Substitutions in a Helical Minibinder Against an ImmA/IrrE Family Metallo-Endopeptidase

The surface covered by the binder combined a stretch of target helix rich in acidic residues with neighboring strands and loops that presented threonines, hydrophobic side chains and several arginines. It belongs to an ImmA/IrrE family metallo-endopeptidase from Actinomycetes, of which the sequence below may be a single domain. All structures and binding effects described here were computed from models, and none has been tested in the laboratory.

Target sequence: MTTTQQTSVPPDIVAQLRAMAPLRPLTQGDAYTIAEYQASKALELAGITSPHVALDWILDLPHTEVRLEPRHAMHRLSGSMTYTGGRYLILINKNDAHARRRYSLAHEWKHVIDDTAAKVLYSRFGHGDELARERKVERIADHFAACLLMPRLWVKGAWMNGIQDLPALAGLFMVSEEAMRIRLTYLGLLDDEVSREHRTYFRRVASPDLCCI
Starting minibinder, 94 residues: MGREEEKAYLRRLIRELRREKKILDAQLAELRGQLDDAERKFKKAKRDGDKETAAFYAAKLEQLDRKKKKVLQAHTKARYNIEVSEKRLAELNA

Predicted starting complex, target first:
């Protein structure tokens, strides 16, 4: 008898991911590293082994409710997370493109993981400027989403197997081309022939923001 | 709490939550106006090459977006609690 192994997620996955962060102030480098480790562990616990990364298992987690809301109810925001009634409510703008909705869900889910410890973990960010601190925390959630949807080894593997066309690679992972471009640059895989050709011009006015995926 | 007492409590709670949600709706509408105004001034400053004014309104836009997200979170809580309370009230009326 052949048993098809369904993706099975431990009900305590959030607790397991939370335990991966030491309860002490983090440097920015530590926060990025921990976010990637948490994303990798989430994929392992969800039993996901190849792109594209399905996120439907997040919808089934205990104490978690994901709602798709129209643009007007979102007031043009892509996502929101709040805790009430013993559960996390994640709102996702249903009028966003599919790739954007997936990114927003992963981003807001990182806020769920961080909810119990964020004040301690990210207390050193911003050096007393609360707006700057919040911006850096949002960048950590962006990095988590990038790591979850575009795992380092899977992107490198696809690249080394000859999938180096940006639209094709973005399609394989079901992310935007811009998100994949930023990820490839972060991983050191992008050949910057266009950027190299425009090096003098674009180097002075633009650079990739690896934290803003 | 007796059945009729719980119904009365839920009706009062729903009324209070709806009033709060209405206040939050008004805040979101005001924020939309403030964001539209700040965006217009930002774009004008960029066209004029006024870097100081452009930087000021870029920071203002970020501040307003952060406030908007927080108001939306409060609105979501109110809406959710109305939903739960209305469902409970319907069960008690069945």
């Amino acid at each position: 008898m052949t048993t098809t192994q369904q993706t099975s997620v431990p009900p305590d996955i959030v607790a397991q991911l939370r335990a991966m962060a030491p309860l002490r102030p983090l440097t920015q480098g530590d926060a990025y590293t921990i976010a990637e480790y948490q994303a990798s562990k989430a994929l392992e616990l969800a039993g996901i082994t190849s792109p594209h990364v399905a996120l439907d298992w997040i919808l089934d987690l205990p104490h978690t409710e994901v709602r798709l809301e129209p643009r007007h109810a979102m007031h043009r925001l892509s996502g929101s997370m709040t805790y009430t009634g013993g559960r996390y409510l994640i709102l996702i703008n249903k009028n966003d493109a599919h790739a954007r909705r997936r990114y927003s869900l992963a981003h807001e889910w990182k806020h769920v993981i961080d909810d119990t410890a964020a004040k301690v973990l990210y207390s050193r960010f911003g050096h007393g400027d609360e707006l700057a601190r919040e911006r850096k925390v949002e960048r950590i959630a962006d990095h988590f989403a990038a790591c979850l949807l575009m795992p380092r080894l899977w992107v490198k593997g696809a690249w080394m197997n000859g999938i180096q066309d940006l639209p094709a690679l973005a399609g394989l992972f079901m992310v935007s081309e811009e998100a994949m471009r930023i990820r490839l640059t972060y991983l050191g895989l992008l050949d910057d022939e266009v950027s190299r050709e425009h090096r003098t011009y674009f180097r002075r006015v633009a650079s990739p923001d690896l934290c803003c995926i | 709490m007796g059945r009729e007492e719980e119904k009365a409590y839920l009706r009062r709670l729903i009324r209070e939550l709806r009033r709060e949600k209405k206040i939050l709706d008004a805040q979101l509408a005001e924020l939309r106006g403030q964001l539209d105004d700040a965006e217009r001034k930002f774009k004008k400053a960029k066209r004029d090459g006024d870097k100081e004014t452009a930087a000021f309104y870029a920071a203002k836009l970020e501040q307003l977006d952060r406030k908007k997200k927080k108001v939306l979170q409060a609105h979501t809580k109110a809406r959710y609690n109305i939903e739960v309370s209305e469902k409970r009230l319907a069960e008690l009326n069945a």

Helix 2 of the binder supplied most of the modeled interface. Its Glu62, Arg66, Lys69 and Lys70 formed salt bridges with charged residues on the target's helices, while Gln73, Thr76, Lys77 and Tyr80 lay along target strand residues from Met81 to Leu91. Near the end of the helix, Arg79 and Glu83 paired with target Glu69 and Arg67. Helix 1 contributed less, through Leu28, Arg32 and Asp36, near target His75 and Arg76. The starting design was the first reference. Each mutant was compared with the reference of the moment and replaced it only if predicted to bind more tightly.

1. The first mutant carried p.Arg66His, in helix 2, and its computed binding was essentially unchanged, so the reference stayed as it was. Arg66 had touched target Leu131 and Glu134 and formed a salt bridge with Glu134. His66 kept both contacts and replaced the salt bridge with a hydrogen bond to Glu134. That retained polar link probably explains the small effect.

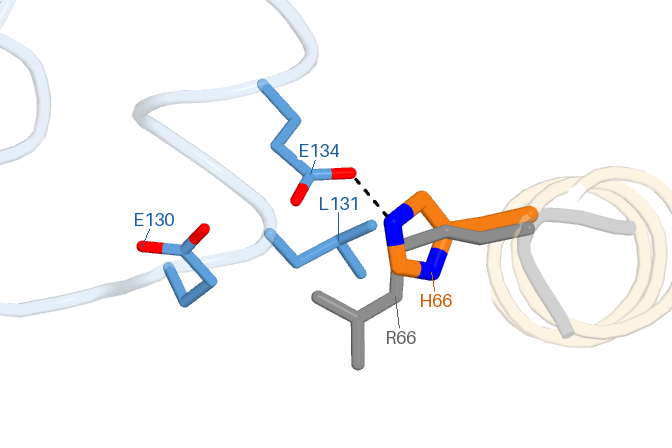
Close-up of p.Arg66His: old side chain gray, new one orange, and target Glu130, Leu131 and Glu134 blue. Each close-up shows one of several predicted models, with close polar atoms joined by dashes; the text goes by what most predictions agree on, which may be fewer bonds.

2. With p.Glu83Gly, near the end of helix 2, the mutant was predicted to bind far more weakly and was not kept. Glu83 had formed a salt bridge with target Arg67, whereas Gly83 made no steady contact. Tyr80 of the binder also lost its hydrogen bond to target Arg87. Glycine has no side chain with which to answer the arginine's positive charge, a likely part of the loss.

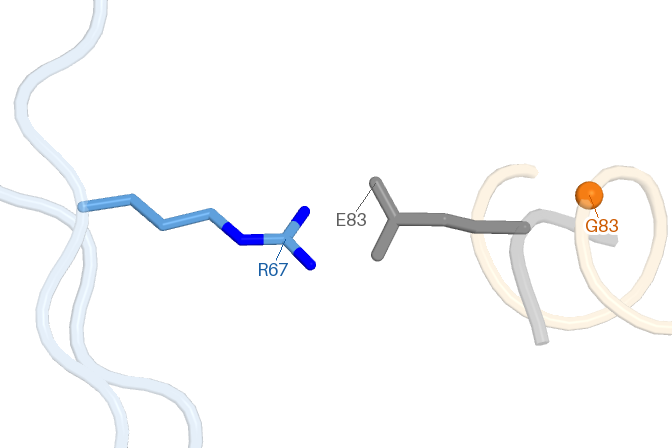
Close-up of p.Glu83Gly, with target Arg67.

3. The substitution p.Asn81Ala, also in helix 2, sent computed binding down sharply, and the reference was retained. Asn81 had made only a marginal contact with target Thr84, and Ala81 made none. Binder Gln73 also lost its contact with target Thr82. These changes looked too small to explain so large a drop.

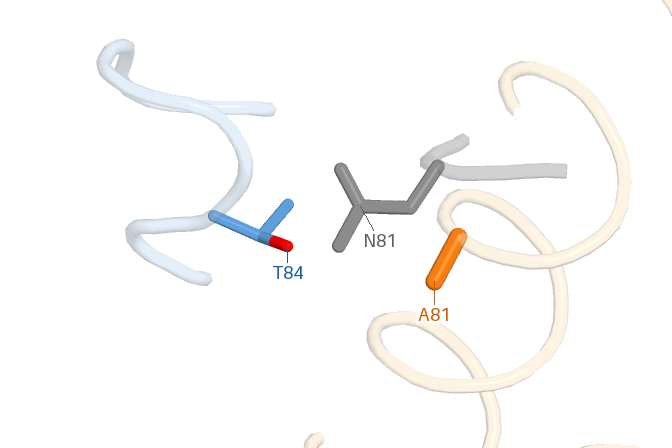
Close-up of p.Asn81Ala, with target Thr84.

4. In helix 1, p.Arg32Leu gave a mutant expected to be a much weaker binder, and it was set aside. Arg32 had sat close to target Arg76, a pairing of like charges that leucine would remove. However, the model did not place the mutant reliably, so its contacts could not be used to explain the result.

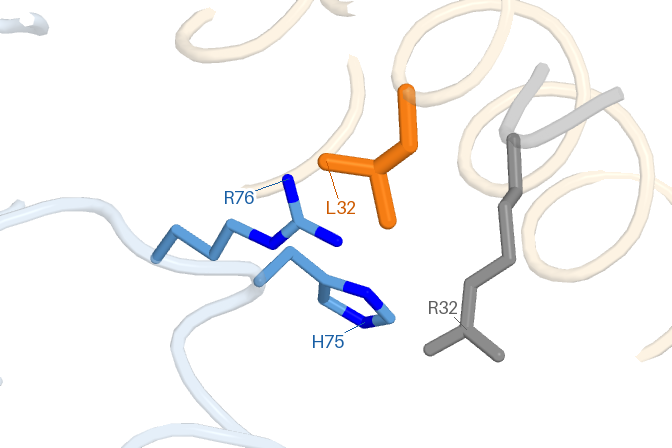
Close-up of p.Arg32Leu, with target His75 and Arg76.

5. The next mutant, p.Lys77Arg in helix 2, was predicted to bind more tightly and became the new reference. Lys77 had rested against target Thr82 and Thr84. Arg77 kept both contacts and added a hydrogen bond to Thr82. The gain plausibly came from that extra polar interaction, since both side chains are long and positively charged.

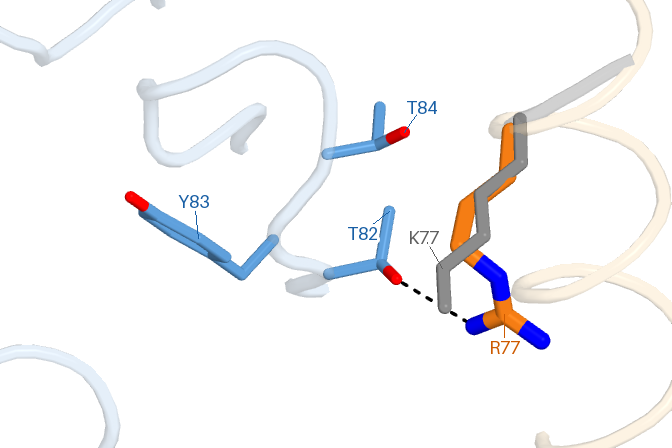
Close-up of p.Lys77Arg, with target Thr82, Tyr83 and Thr84.

6. Position 66 was changed again, now beside Arg77: p.Arg66Gln was predicted to bind far more weakly, and the reference did not change. Gln66 lost the salt bridge with target Glu134 but still touched that residue, and it gained contact with Arg135 and a hydrogen bond to the backbone of Leu131. Tyr80 lost its hydrogen bond to target Arg87. The missing salt bridge alone was not a sufficient explanation, because His66 had also lacked it at little predicted cost.

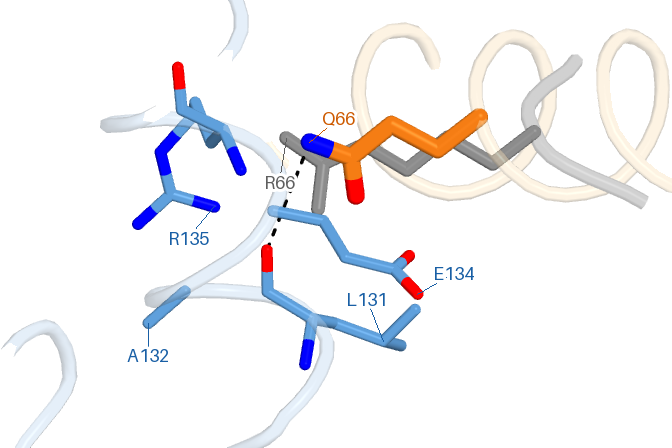
Close-up of p.Arg66Gln, with target Leu131, Ala132, Glu134 and Arg135.

7. For p.Leu28Ile, in helix 1, computed binding went down, and the mutant was not carried forward. Both Leu28 and Ile28 touched target His75, and no other contact changed. The two side chains are equally greasy and differ only in branching, so the contacts left the decline unexplained.

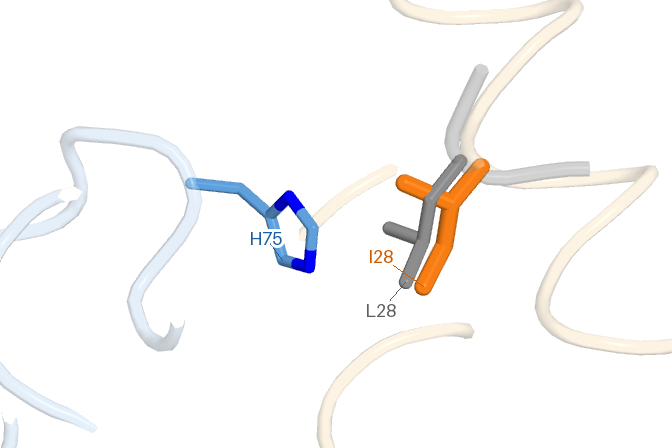
Close-up of p.Leu28Ile, with target His75.

8. The mutant p.Lys46Tyr, at the far end of helix 1, was predicted to bind about as well as the reference, which remained in place. Lys46 had formed a hydrogen bond to target Tyr201, and Tyr46 made no steady contact. The lost interaction therefore seemed to contribute little to predicted binding.

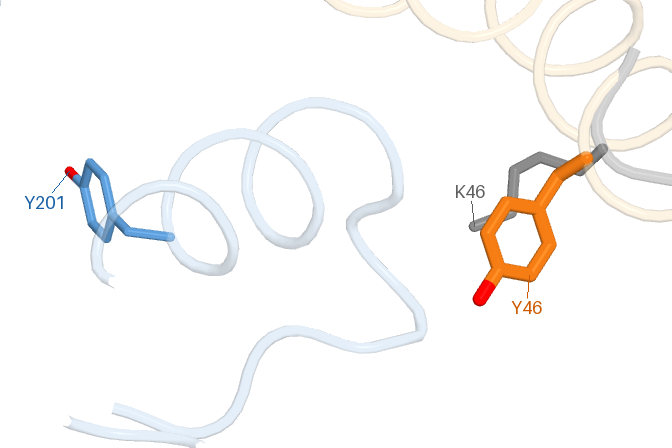
Close-up of p.Lys46Tyr, with target Tyr201.

9. Returning to position 77, p.Arg77Tyr was expected to be a far weaker binder than the reference and was rejected. Tyr77 still touched target Thr84 but lost both the contact and the hydrogen bond to Thr82. Binder Gln73 and Thr76 also came away from Thr82, while Glu62 gained contacts with target Arg135 and Arg204. The bulky ring appeared to be a poor replacement for a long, charged chain here.

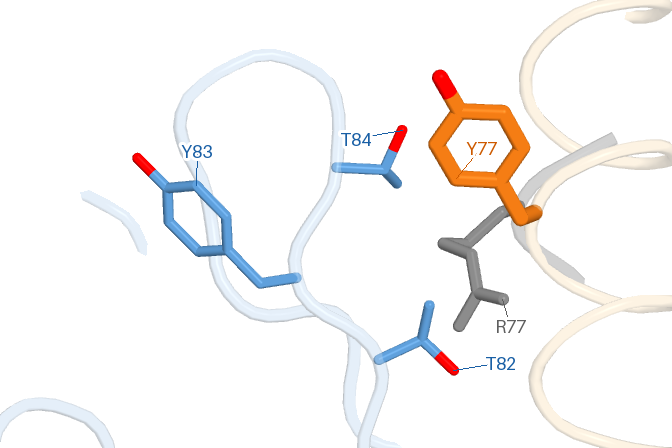
Close-up of p.Arg77Tyr, with target Thr82, Tyr83 and Thr84.

10. A small aliphatic side chain at the same site, p.Arg77Val, also lowered computed binding, though less severely, and Arg77 was kept. Val77 touched both target Thr82 and Thr84 but could not hydrogen-bond to Thr82 through its nonpolar side chain. Contacts from Thr76 to target Thr82 and from Tyr80 to target Arg87 were lost as well. Touching the threonines was evidently not enough in the model.

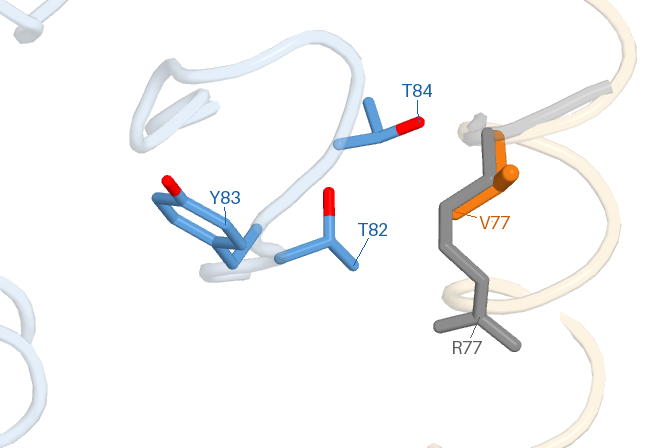
Close-up of p.Arg77Val, with target Thr82, Tyr83 and Thr84.

11. In helix 2, p.Lys70Ile produced a large drop in computed binding, and the reference was unchanged. Lys70 had formed a salt bridge with target Glu134, while Ile70 made no steady contact. Glu62 gained a contact with target Arg135, but Tyr80 lost its hydrogen bond to Arg87. An uncharged, greasy side chain cannot balance the glutamate's negative charge, which probably contributed to the result.

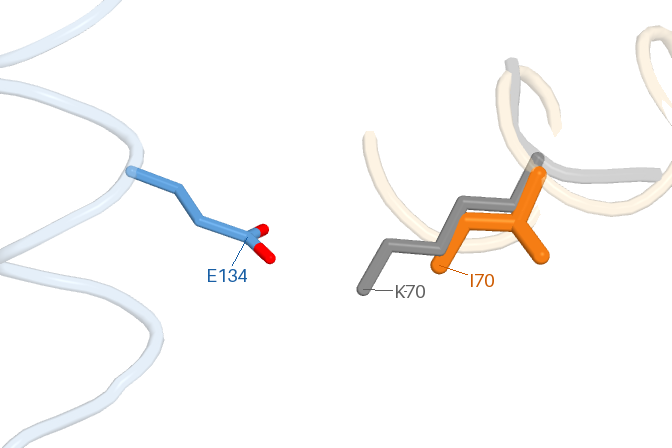
Close-up of p.Lys70Ile, with target Glu134.

12. The mutant with p.Arg77Leu was predicted to bind far more weakly, so Arg77 again stayed. Arg77 had touched target Thr82 and Thr84 and hydrogen-bonded to Thr82. Leucine could not supply that bond from its side chain, but the modeled placement was too uncertain to show which contacts survived.

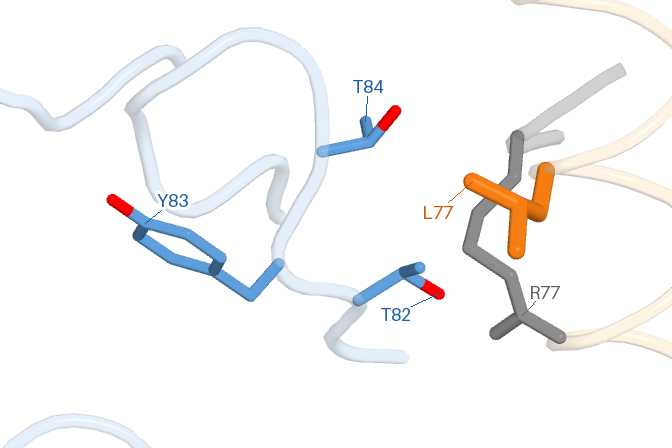
Close-up of p.Arg77Leu, with target Thr82, Tyr83 and Thr84.

13. With p.Lys68Tyr, in helix 2, the mutant was expected to be a stronger binder, and it became the reference, now carrying both Arg77 and Tyr68. Lys68 had touched target His75 and Leu77 and hydrogen-bonded to the backbone of His75. Tyr68 kept both contacts but hydrogen-bonded to the backbone of Ala73 instead. The whole binder also shifted: Arg32 and Leu35 gained contact with His75, Leu35 also met Arg76, Leu28 left His75, and Asp36 lost its salt bridge with Arg76. An aromatic ring suits a surface of histidine and leucine, but the shift prevented the gain from being assigned to Tyr68's own contacts.

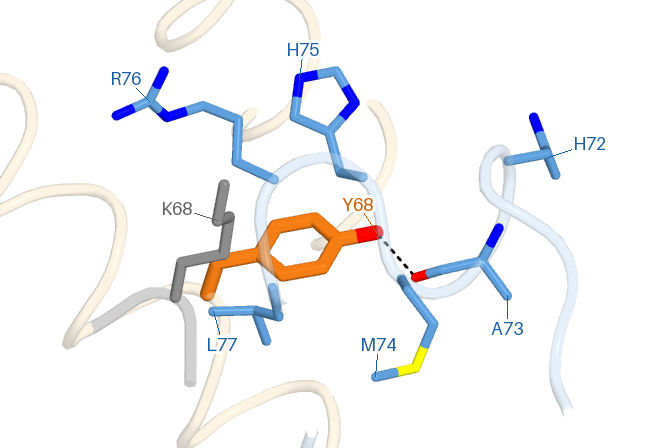
Close-up of p.Lys68Tyr, with target His72, Ala73, Met74, His75, Arg76 and Leu77.

14. Against this new reference, p.Tyr80Phe in helix 2 left computed binding about level, and Tyr80 was retained. Both side chains touched target Thr84, Arg87 and Leu89. The two differ only in tyrosine's hydroxyl group, so the shared ring probably did most of the work in this pose.

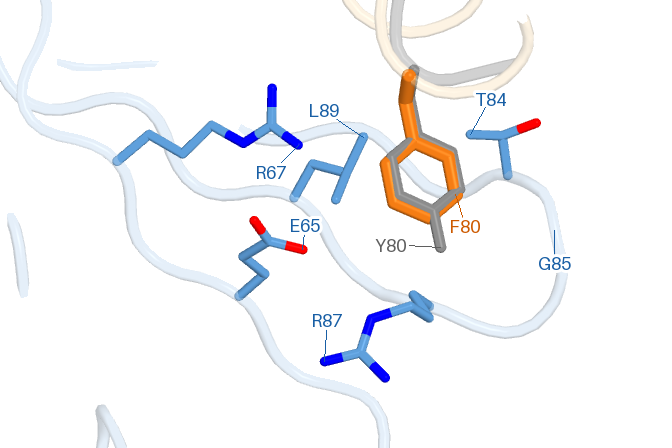
Close-up of p.Tyr80Phe, with target Glu65, Arg67, Thr84, Gly85, Arg87 and Leu89.

15. A third change at position 66, p.Arg66Leu, was also nearly neutral in predicted binding, and the reference stood. Leu66 lost the salt bridge with target Glu134, touching that residue instead of Leu131, and binder Leu61 lost its contact with target Arg76. In this pose, the charge at position 66 seemed dispensable.

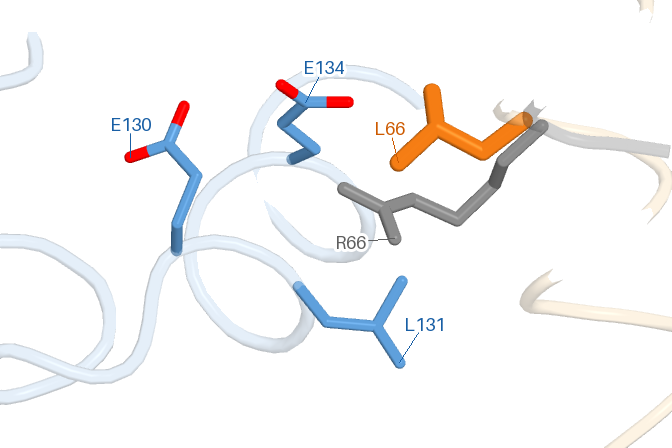
Close-up of p.Arg66Leu, with target Glu130, Leu131 and Glu134.

16. In helix 1, p.Glu39Met brought no clear change in computed binding and was not adopted. Glu39 had formed a salt bridge with target Arg76, whereas Met39 touched target Pro208. Binder Asp65 also paired with Arg76, which may have softened the loss.

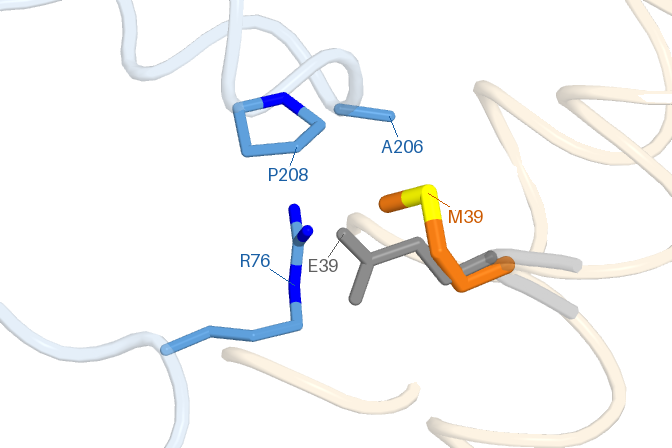
Close-up of p.Glu39Met, with target Arg76, Ala206 and Pro208.

17. The mutant p.Glu39Asp was likewise predicted to match the reference, which was kept. Asp39 preserved the salt bridge with target Arg76. The shorter acid carries the same charge, consistent with the neutral result.

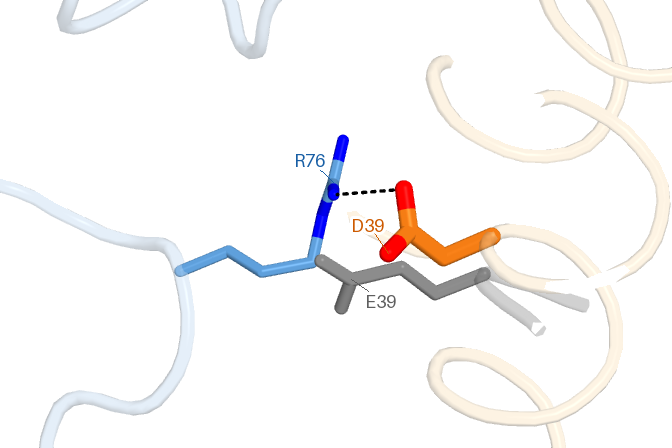
Close-up of p.Glu39Asp, with target Arg76.

18. Finally, p.Gln73Tyr, in the middle of helix 2, was predicted to bind more weakly and was not carried forward. Gln73 had touched target Thr82 and hydrogen-bonded to the backbone of Met81. Tyr73 kept the first interaction but lost the second, and binder Asn81 lost its hydrogen bond to target Thr84. The loss of polar interactions probably contributed.

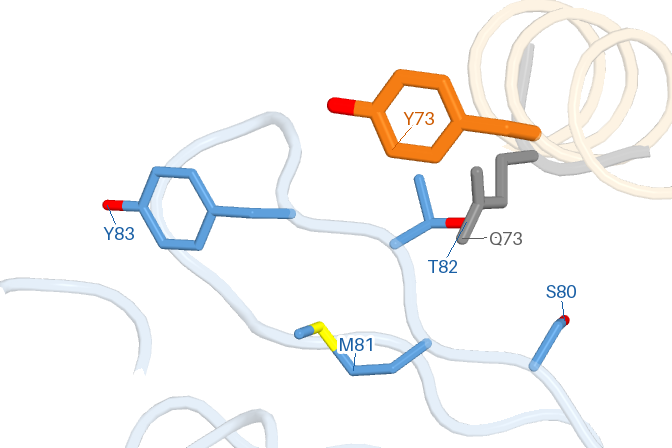
Close-up of p.Gln73Tyr, with target Ser80, Met81, Thr82 and Tyr83.

The best design overall was the reference carrying p.Lys77Arg and p.Lys68Tyr. It was predicted to bind far more tightly than the starting design, with a confidently modeled interface.

Final design: MGREEEKAYLRRLIRELRREKKILDAQLAELRGQLDDAERKFKKAKRDGDKETAAFYAAKLEQLDRKYKKVLQAHTRARYNIEVSEKRLAELNA

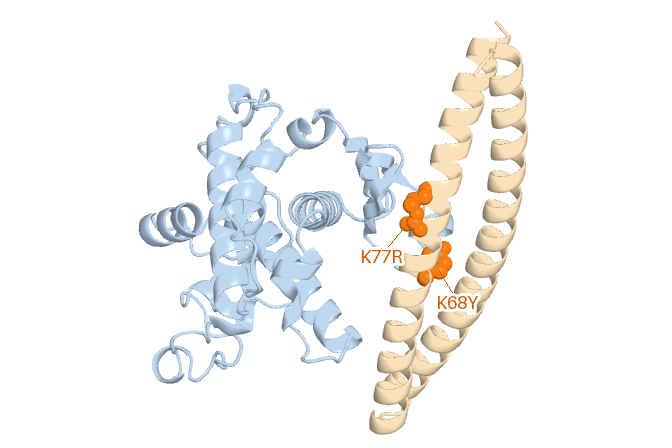
The whole final complex, with the target pale blue, the binder pale orange and the side chains that differ from the start shown as orange spheres.

The predictions favored a binder whose second helix matched the target's charges and kept its polar contacts along the strands. At position 77, facing target Thr82 and Thr84, arginine was preferred to lysine, and tyrosine, valine and leucine all fared worse. Tyrosine was favored over lysine at position 68, near His75 and Leu77, although the accompanying shift leaves the cause open. Lys70 opposite Glu134 and Glu83 opposite Arg67 appeared important, but each was tested with only one replacement, so charge cannot be separated from other effects.

Gln73 and Asn81 were also best left in place, and position 80 accepted either tyrosine or phenylalanine against Thr84, Arg87 and Leu89. Position 66 yielded no simple charge rule: histidine and leucine were tolerated but glutamine was not, and leucine was tried only in the later pose. Positions 39 and 46 were permissive. In helix 1, replacing Leu28 with isoleucine or Arg32 with leucine was unfavorable, though both were tested before the binder shifted. Overall, the predictions advised against greasy replacements at positions 70 and 77, and against removing the side chain at position 83.